Engineer: The target is a universal stress protein from Actinomycetes: MTVVVSHLSNPEGQHALATAIAEARSRGTRLVVVAPAPKAGAGRDAALDELDARLEQVGVEHEITEVAGDLAEGLVLTAARTDAELIVIGLRRRSPVGKLILGAGAQRILLEAPCPVLAVKS

The starting design is an 81-residue minibinder: MYKIKLFKNGELVVDEIILEAKLHLRDGDKLLPFFRVKAKDGNTFFLLFDEEKGASISSPSNGMPPEEADKIYKAYAEKLN

Folding the sequences together gives this model.
């Protein structure tokens, strides 16, 4: 069983990653990080190499999977493939009055997830 | 278990009992359930429930801004034992 999280280089993505690491450690599970695939012809993102080293250093068993196309779809499919017990996502978008807004990708994940979803605000 | 109601301009368009939440928002020390509901008008809503503040509309399916949805829709939720 796994905890699955998307890797985004923005503040809510970093908060979601930190939360997912904590959840995986607390649960004694592997962590699966789903990242956007690089453009054709581009090499692996150096940030993923740094993430891999960071996860090794903190001692969490992990996998980093790159997906092409829709990240939300890739996250849901990866959760199913790895028998995930939790998906962690970050939420940032707010209305002018401060209400938390679920973007289309987040809505898709919440609708299609094969397991519970934990949303984290930044 | 939760009882969920949604009114559109005073007319009841959602009246559901949901046994458990599959989706939660972590907000500091709080763990707040989210609910997806489908209204009689065909629109889908994501409702966030805070036991202290009540239910709020987070995302209507038609792209309506949440502040505009608040003028038209009223959400209520209650935790049942």
């Amino acid at each position: 069983m796994t905890v699955v999280v998307s890797h985004l280089s923005n503040p809510e993505g970093q908060h979601a990653l930190a939360t997912a690491i904590a959840e995986a450690r607390s649960r004694g599970t592997r962590l699966v990080v789903v990242a956007p695939a690089p453009k054709a012809g581009a090499g692996r993102d150096a940030a993923l190499d740094e993430l891999d080293a960071r996860l090794e250093q903190v001692g969490v068993e992990h996998e980093i999977t790159e997906v092409a196309g829709d990240l939300a779809e890739g996250l849901v499919l990866t959760a199913a493939r790895t028998d995930a017990e939790l998906i962690v996502i970050g939420l940032r978008r707010r209305s002018p009055v401060g209400k938390l807004i679920l973007g289309a990708g987040a809505q898709r994940i919440l609708l299609e997830a094969p397991c519970p979803v934990l949303a984290v605000k930044s | 278990m939760y009882k969920i109601k949604l009114f559109k301009n005073g007319e009841l368009v959602v009246d559901e009992i949901i046994l458990e939440a599959k989706l939660h928002l972590r907000d500091g020390d709080k763990l707040l359930p989210f609910f997806r509901v489908k209204a009689k008008d065909g629109n889908t809503f994501f409702l966030l429930f805070d036991e202290e503040k009540g239910a709020s509309i987070s995302s209507p399916s038609n792209g309506m801004p949440p502040e505009e949805a608040d003028k038209i829709y009223k959400a209520y939720a209650e935790k049942l034992n």

Where do they meet?

Analyst: Binder strand 4 pairs with the target strand running from V117 to K121. Beside it, the binder's sheet covers target L110 and L111 on a helix, and L100 and L102 on a loop. All structures and outcomes here are computed predictions, not measurements.

Engineer: Does S58Y, in binder strand 7, disrupt association with the target?

Analyst: No, predicted association is essentially unaffected. Serine hydrogen-bonds to the backbone of target L100, whereas tyrosine rests against that residue, apparently an even trade. The start remains the working design.

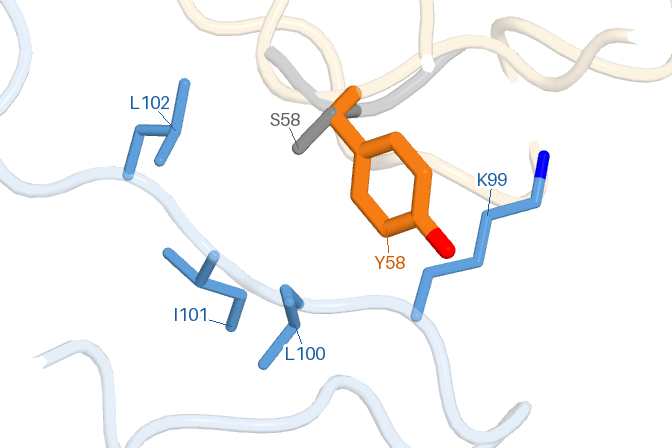
S58Y near target K99, L100, I101 and L102, with the old side chain gray, the new one orange and target residues blue. Throughout, dashed lines are the polar contacts of just the one model drawn; only those that persist from model to model count as bonds in the text.

Engineer: With H24L, in strand 4, would the binder hold on more firmly?

Analyst: No, about as firmly as before, by prediction. Both residues bond to target V117 and A119 backbone to backbone, which probably explains why the side chain matters little. H24 stays.

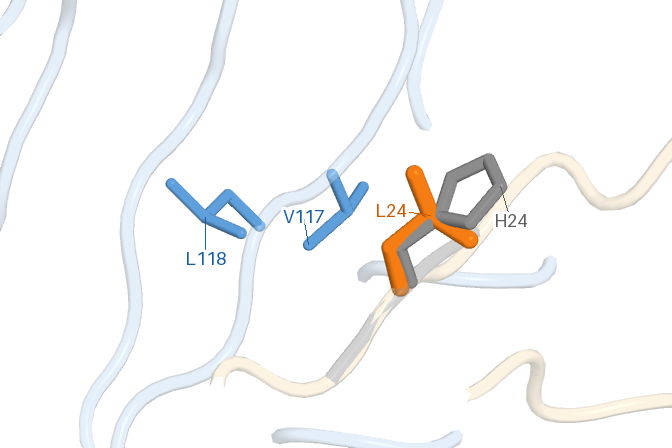
H24L beside target V117 and L118.

Engineer: Is the interaction likely to be reinforced by L23S, next door?

Analyst: Yes, it is predicted to be reinforced. Leucine lies against target L110 and V117. Serine gives up L110 but still touches V117 and hydrogen-bonds to its backbone, so a small polar group may suit this strand edge. Binder R36 and I57 also gain bonds to the target backbone, while K22 and S59 each lose one and D27 loses its salt bridge. This mutant becomes the working design.

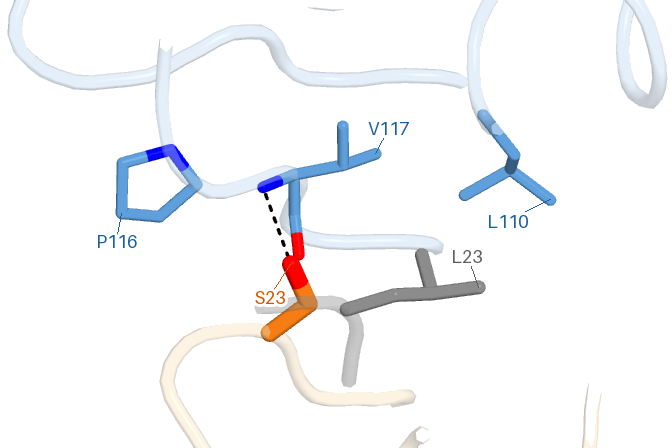
L23S with target L110, P116 and V117.

Engineer: Does D70E, in helix 1, disrupt association?

Analyst: Yes, modelled association is weaker. Either acid forms a salt bridge with target K99, so the local contact doesn't explain it. Elsewhere, binder F34 leaves target L110 and binder I57 loses its backbone bond to target L100, which may outweigh the contacts gained. D70 stays.

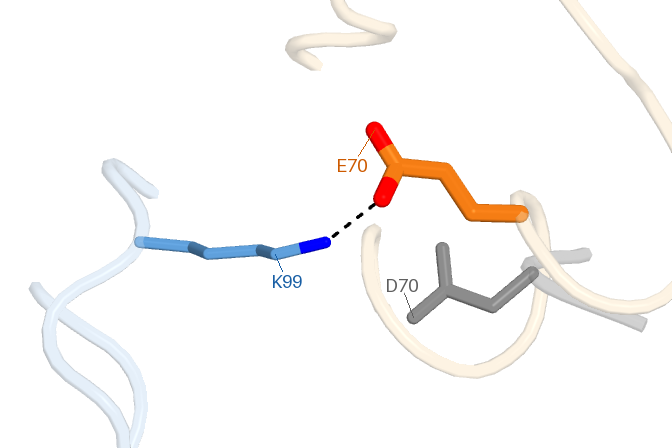
D70E beside target K99.

Engineer: Would L31A, in strand 5, give a firmer hold?

Analyst: No, the expected hold is less firm. Leucine only grazes target L118, and alanine makes no lasting contact. The same F34 and I57 contacts disappear as in the previous mutant, so perhaps leucine helps support the binder's sheet. It is retained.

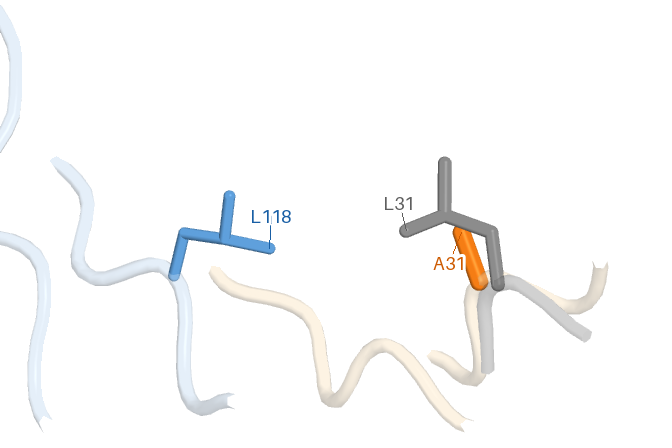
L31A near target L118.

Engineer: Are S23D, H24V, L48W and I57W together likely to reinforce the interaction?

Analyst: No, they are predicted to undermine it. In strand 4, D23 keeps the bond to target V117 and adds contact with L110, while V24 keeps the strand pairing and reaches target L118. In strand 6, W48 meets target L100 as leucine does. In strand 7, W57 trades a backbone bond with target L100 for contacts with K99. Binder R36 also loses its bond to target L111. A charge near hydrophobic residues or two bulky rings could be costly, but no substitution can be singled out, and none is kept.

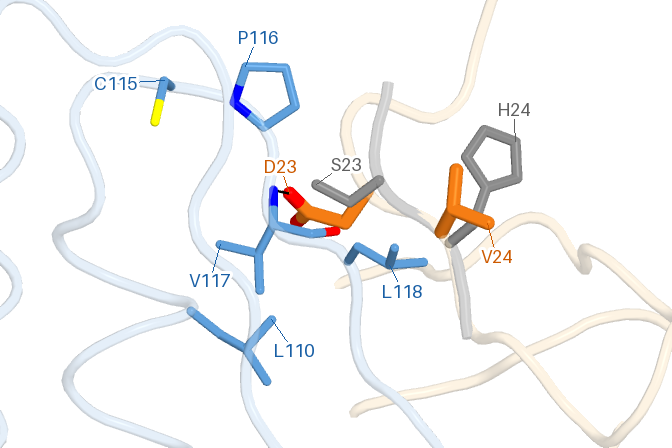
H24V and S23D with target L110, C115, P116, V117 and L118.

Engineer: Does D27P, in strand 4, disrupt association?

Analyst: Yes, predicted association is severely disrupted. Aspartate sits against target K121, and proline has no steady partner. Proline also lacks a backbone NH and restricts the chain's shape, so it may distort the pairing strand, although no other contact changes. D27 stays.

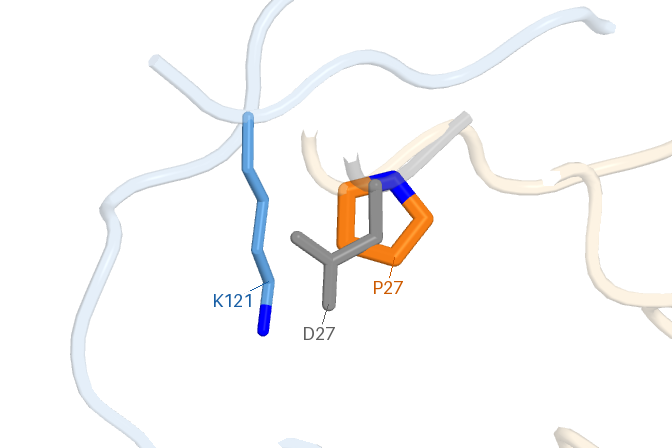
D27P beside target K121.

Engineer: With F46V, in strand 6, would the binder hold on more firmly?

Analyst: Yes, far more firmly, by prediction. Phenylalanine contacts target L102, Q107, L110 and L111. Valine keeps those leucines and exchanges Q107 for L100. Binder D27 regains its salt bridge with target K121, binder F34 reaches target A119, and binder R36 bonds to the backbone of target L110. The smaller hydrophobic side chain plausibly lets the whole sheet settle better. This is now the working design.

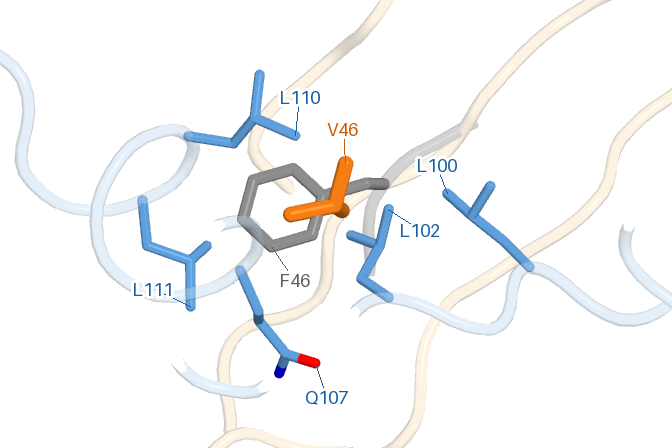
F46V among target L100, L102, Q107, L110 and L111.

Engineer: Is L47M, one position along, likely to reinforce the interaction?

Analyst: No, it is expected to leave it much as is. Leucine has no stable target contact and methionine only brushes target L100. Neighbouring side chains in a strand point opposite ways, so this one probably faces mostly away. L47 stays.

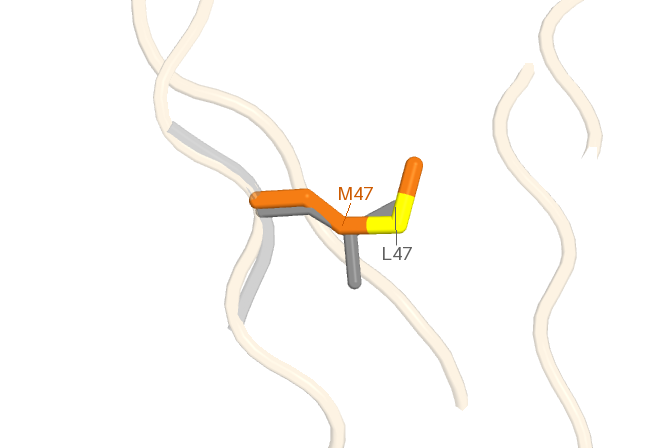
L47M, with no target residue close enough to be drawn.

Engineer: Does combining D27W, I57D, S59D and D70Q disrupt association?

Analyst: Yes, computed association weakens. W27 still touches target K121 but cannot form the salt bridge, and Q70 loses target K99. In strand 7, D57 preserves the backbone bond with target L100, while D59 loses the bond to target Q107 and only skims K99. Lost charge pairing and new acids near a leucine-rich patch are both possible causes. The working design is unchanged.

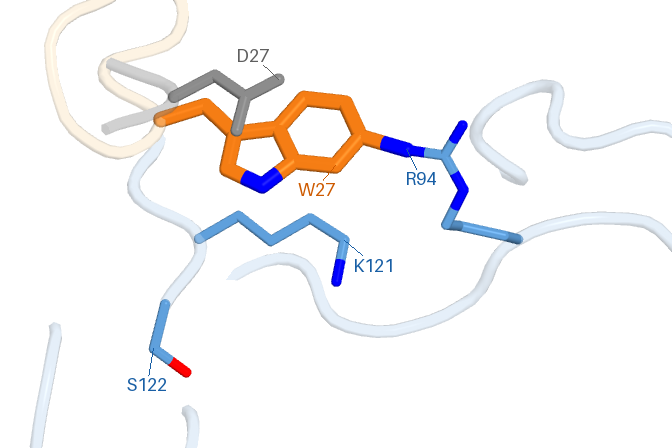
D27W with target R94, K121 and S122.

Engineer: Would L25F, D27S, F45I and S58F give a firmer hold?

Analyst: No, the modelled hold is less firm. In strand 4, F25 gains target L91 and L100 but drops V120, and S27 forfeits the salt bridge to target K121. I45, in strand 6, loses a faint contact with target L111. F58 presses on target L100 and L102, which serine hardly reaches, while binder V46 loses both and L48 loses L100. The rings may displace existing packing, but their effect can't be separated from the lost charge. None is carried forward.

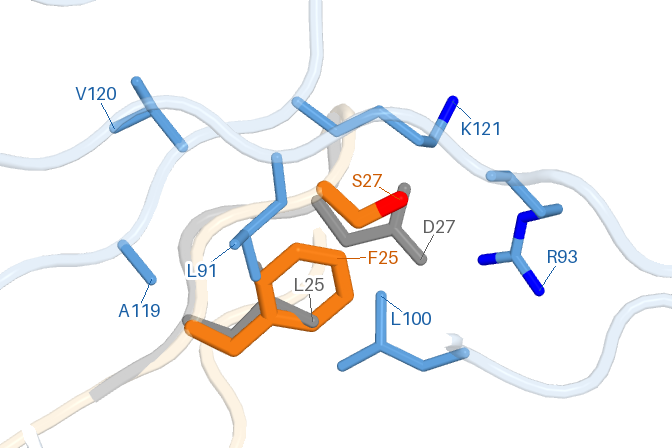
L25F and D27S with target L91, R93, L100, A119, V120 and K121.

Engineer: Is the interaction likely to be reinforced by S61V, in a binder loop?

Analyst: No, it is predicted to be undermined. Serine lightly touches target Q107, and valine has no steady contact. Binder V46, S56 and I57 all lose contacts with target L100, suggesting that a branched residue in this loop shifts the nearby strands. S61 stays.

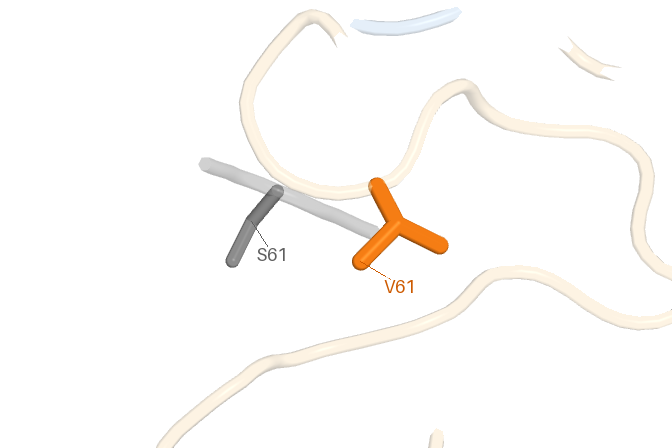
S61V, with the old binder laid onto the new pose and no target residue close enough to be drawn.

Engineer: Does K22Q, in the loop before strand 4, disrupt association?

Analyst: No, expected association is about the same. Both residues only brush target P116 and V117, and lysine has no salt bridge to lose. K22 remains.

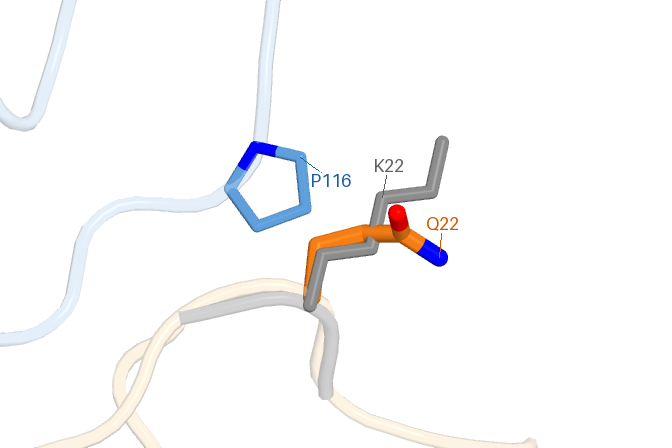
K22Q near target P116.

Engineer: With H24L, F34I, S58L and D70E, would the binder hold on more firmly?

Analyst: No, about as firmly as before, by prediction. L24 preserves the strand pairing. I34, in strand 5, keeps target L110 but gives up L100 and A119, and E70 loses target K99. L58 turns serine's faint contacts with target L100 and L102 into packing, as binder V46 and L48 withdraw from that loop. Gains and losses seem to cancel, and the mutant is set aside.

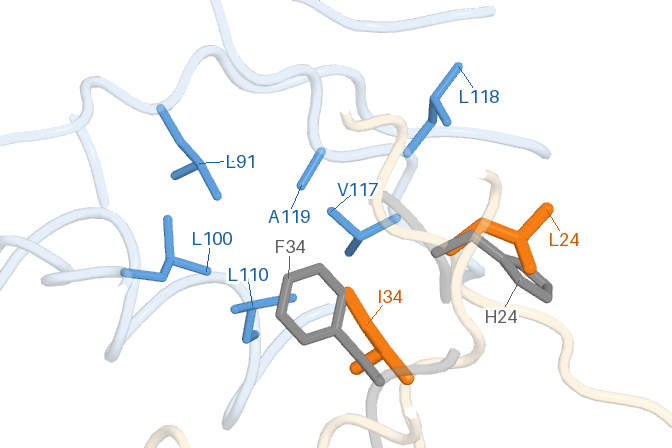
H24L and F34I with target L91, L100, L110, V117, L118 and A119.

Engineer: Are F34I, S58L, S59A and D70E likely to reinforce the interaction?

Analyst: Yes, they are predicted to reinforce it. I34, L58 and E70 behave as in the previous mutant. At position 59, serine's backbone bond to target Q107 gives way to alanine nestling against Q107 and L111, where a methyl group may suit the partly hydrophobic helix face. That points toward S59A, but the two mutants also differ at position 24, so the credit is uncertain. All four substitutions enter the working design.

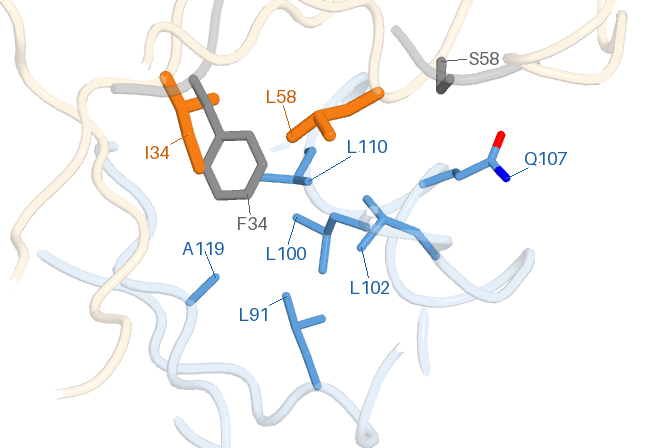
F34I and S58L with target L91, L100, L102, Q107, L110 and A119.

Engineer: Does combining K22F, S23K, D27E and R36F disrupt association?

Analyst: Yes, modelled association is greatly weakened. F22 keeps target P116 and adds a backbone bond to V117, K23 moves its hydrogen bond from target V117 to L110, and E27 retains the salt bridge. In strand 5, R36 bonds to the backbone of target L110, L111 and A113, whereas phenylalanine can only lean on the two leucines. Binder R26 also loses its backbone bond with target K121. Losing the arginine's bonds is a plausible cause, though no mutant isolates it. None of these is kept.

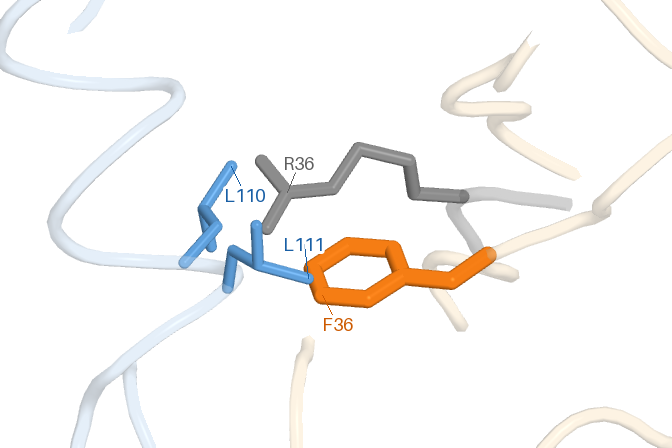
R36F near target L110 and L111, with the old binder laid onto the new pose.

Engineer: Which design ranks best overall?

Analyst: The one carrying L23S, F34I, F46V, S58L, S59A and D70E. It is predicted to bind far better than the start, with a confidently modelled interface: MYKIKLFKNGELVVDEIILEAKSHLRDGDKLLPIFRVKAKDGNTFVLLFDEEKGASILAPSNGMPPEEAEKIYKAYAEKLN

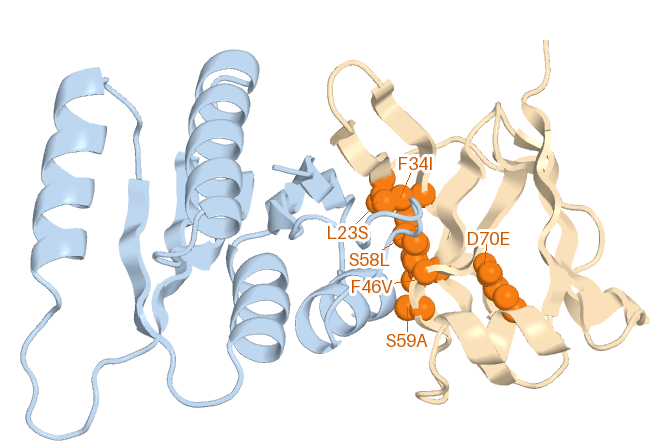
The final complex, with the target pale blue, the binder pale orange and side chains that differ from the start as orange spheres.

Engineer: What does this target want from a binder?

Analyst: The predictions favor a strand, binder positions 23 to 27, paired with target V117 to K121. Serine is preferred to leucine at 23, while 24 works through its backbone and accepts histidine or leucine. In the best design, binder L25 rests on target A119, and binder R26 and D27 form salt bridges with target E23 and K121, respectively.

Over the target's leucines, they favor modest hydrophobic side chains, most clearly valine at 46. Isoleucine at 34, leucine at 58 and alanine at 59 are supported only as a group, together with D70E, which is unfavorable alone in an earlier design. Arginine at 36 appears worth keeping for its bonds to the end of the target helix.

They disfavor proline at 27, alanine at 31 and valine at 61, even though the last two positions scarcely touch the target. Mutants that introduce large aromatic residues alongside other substitutions also fare worse, so a close fit looks more useful here than added bulk.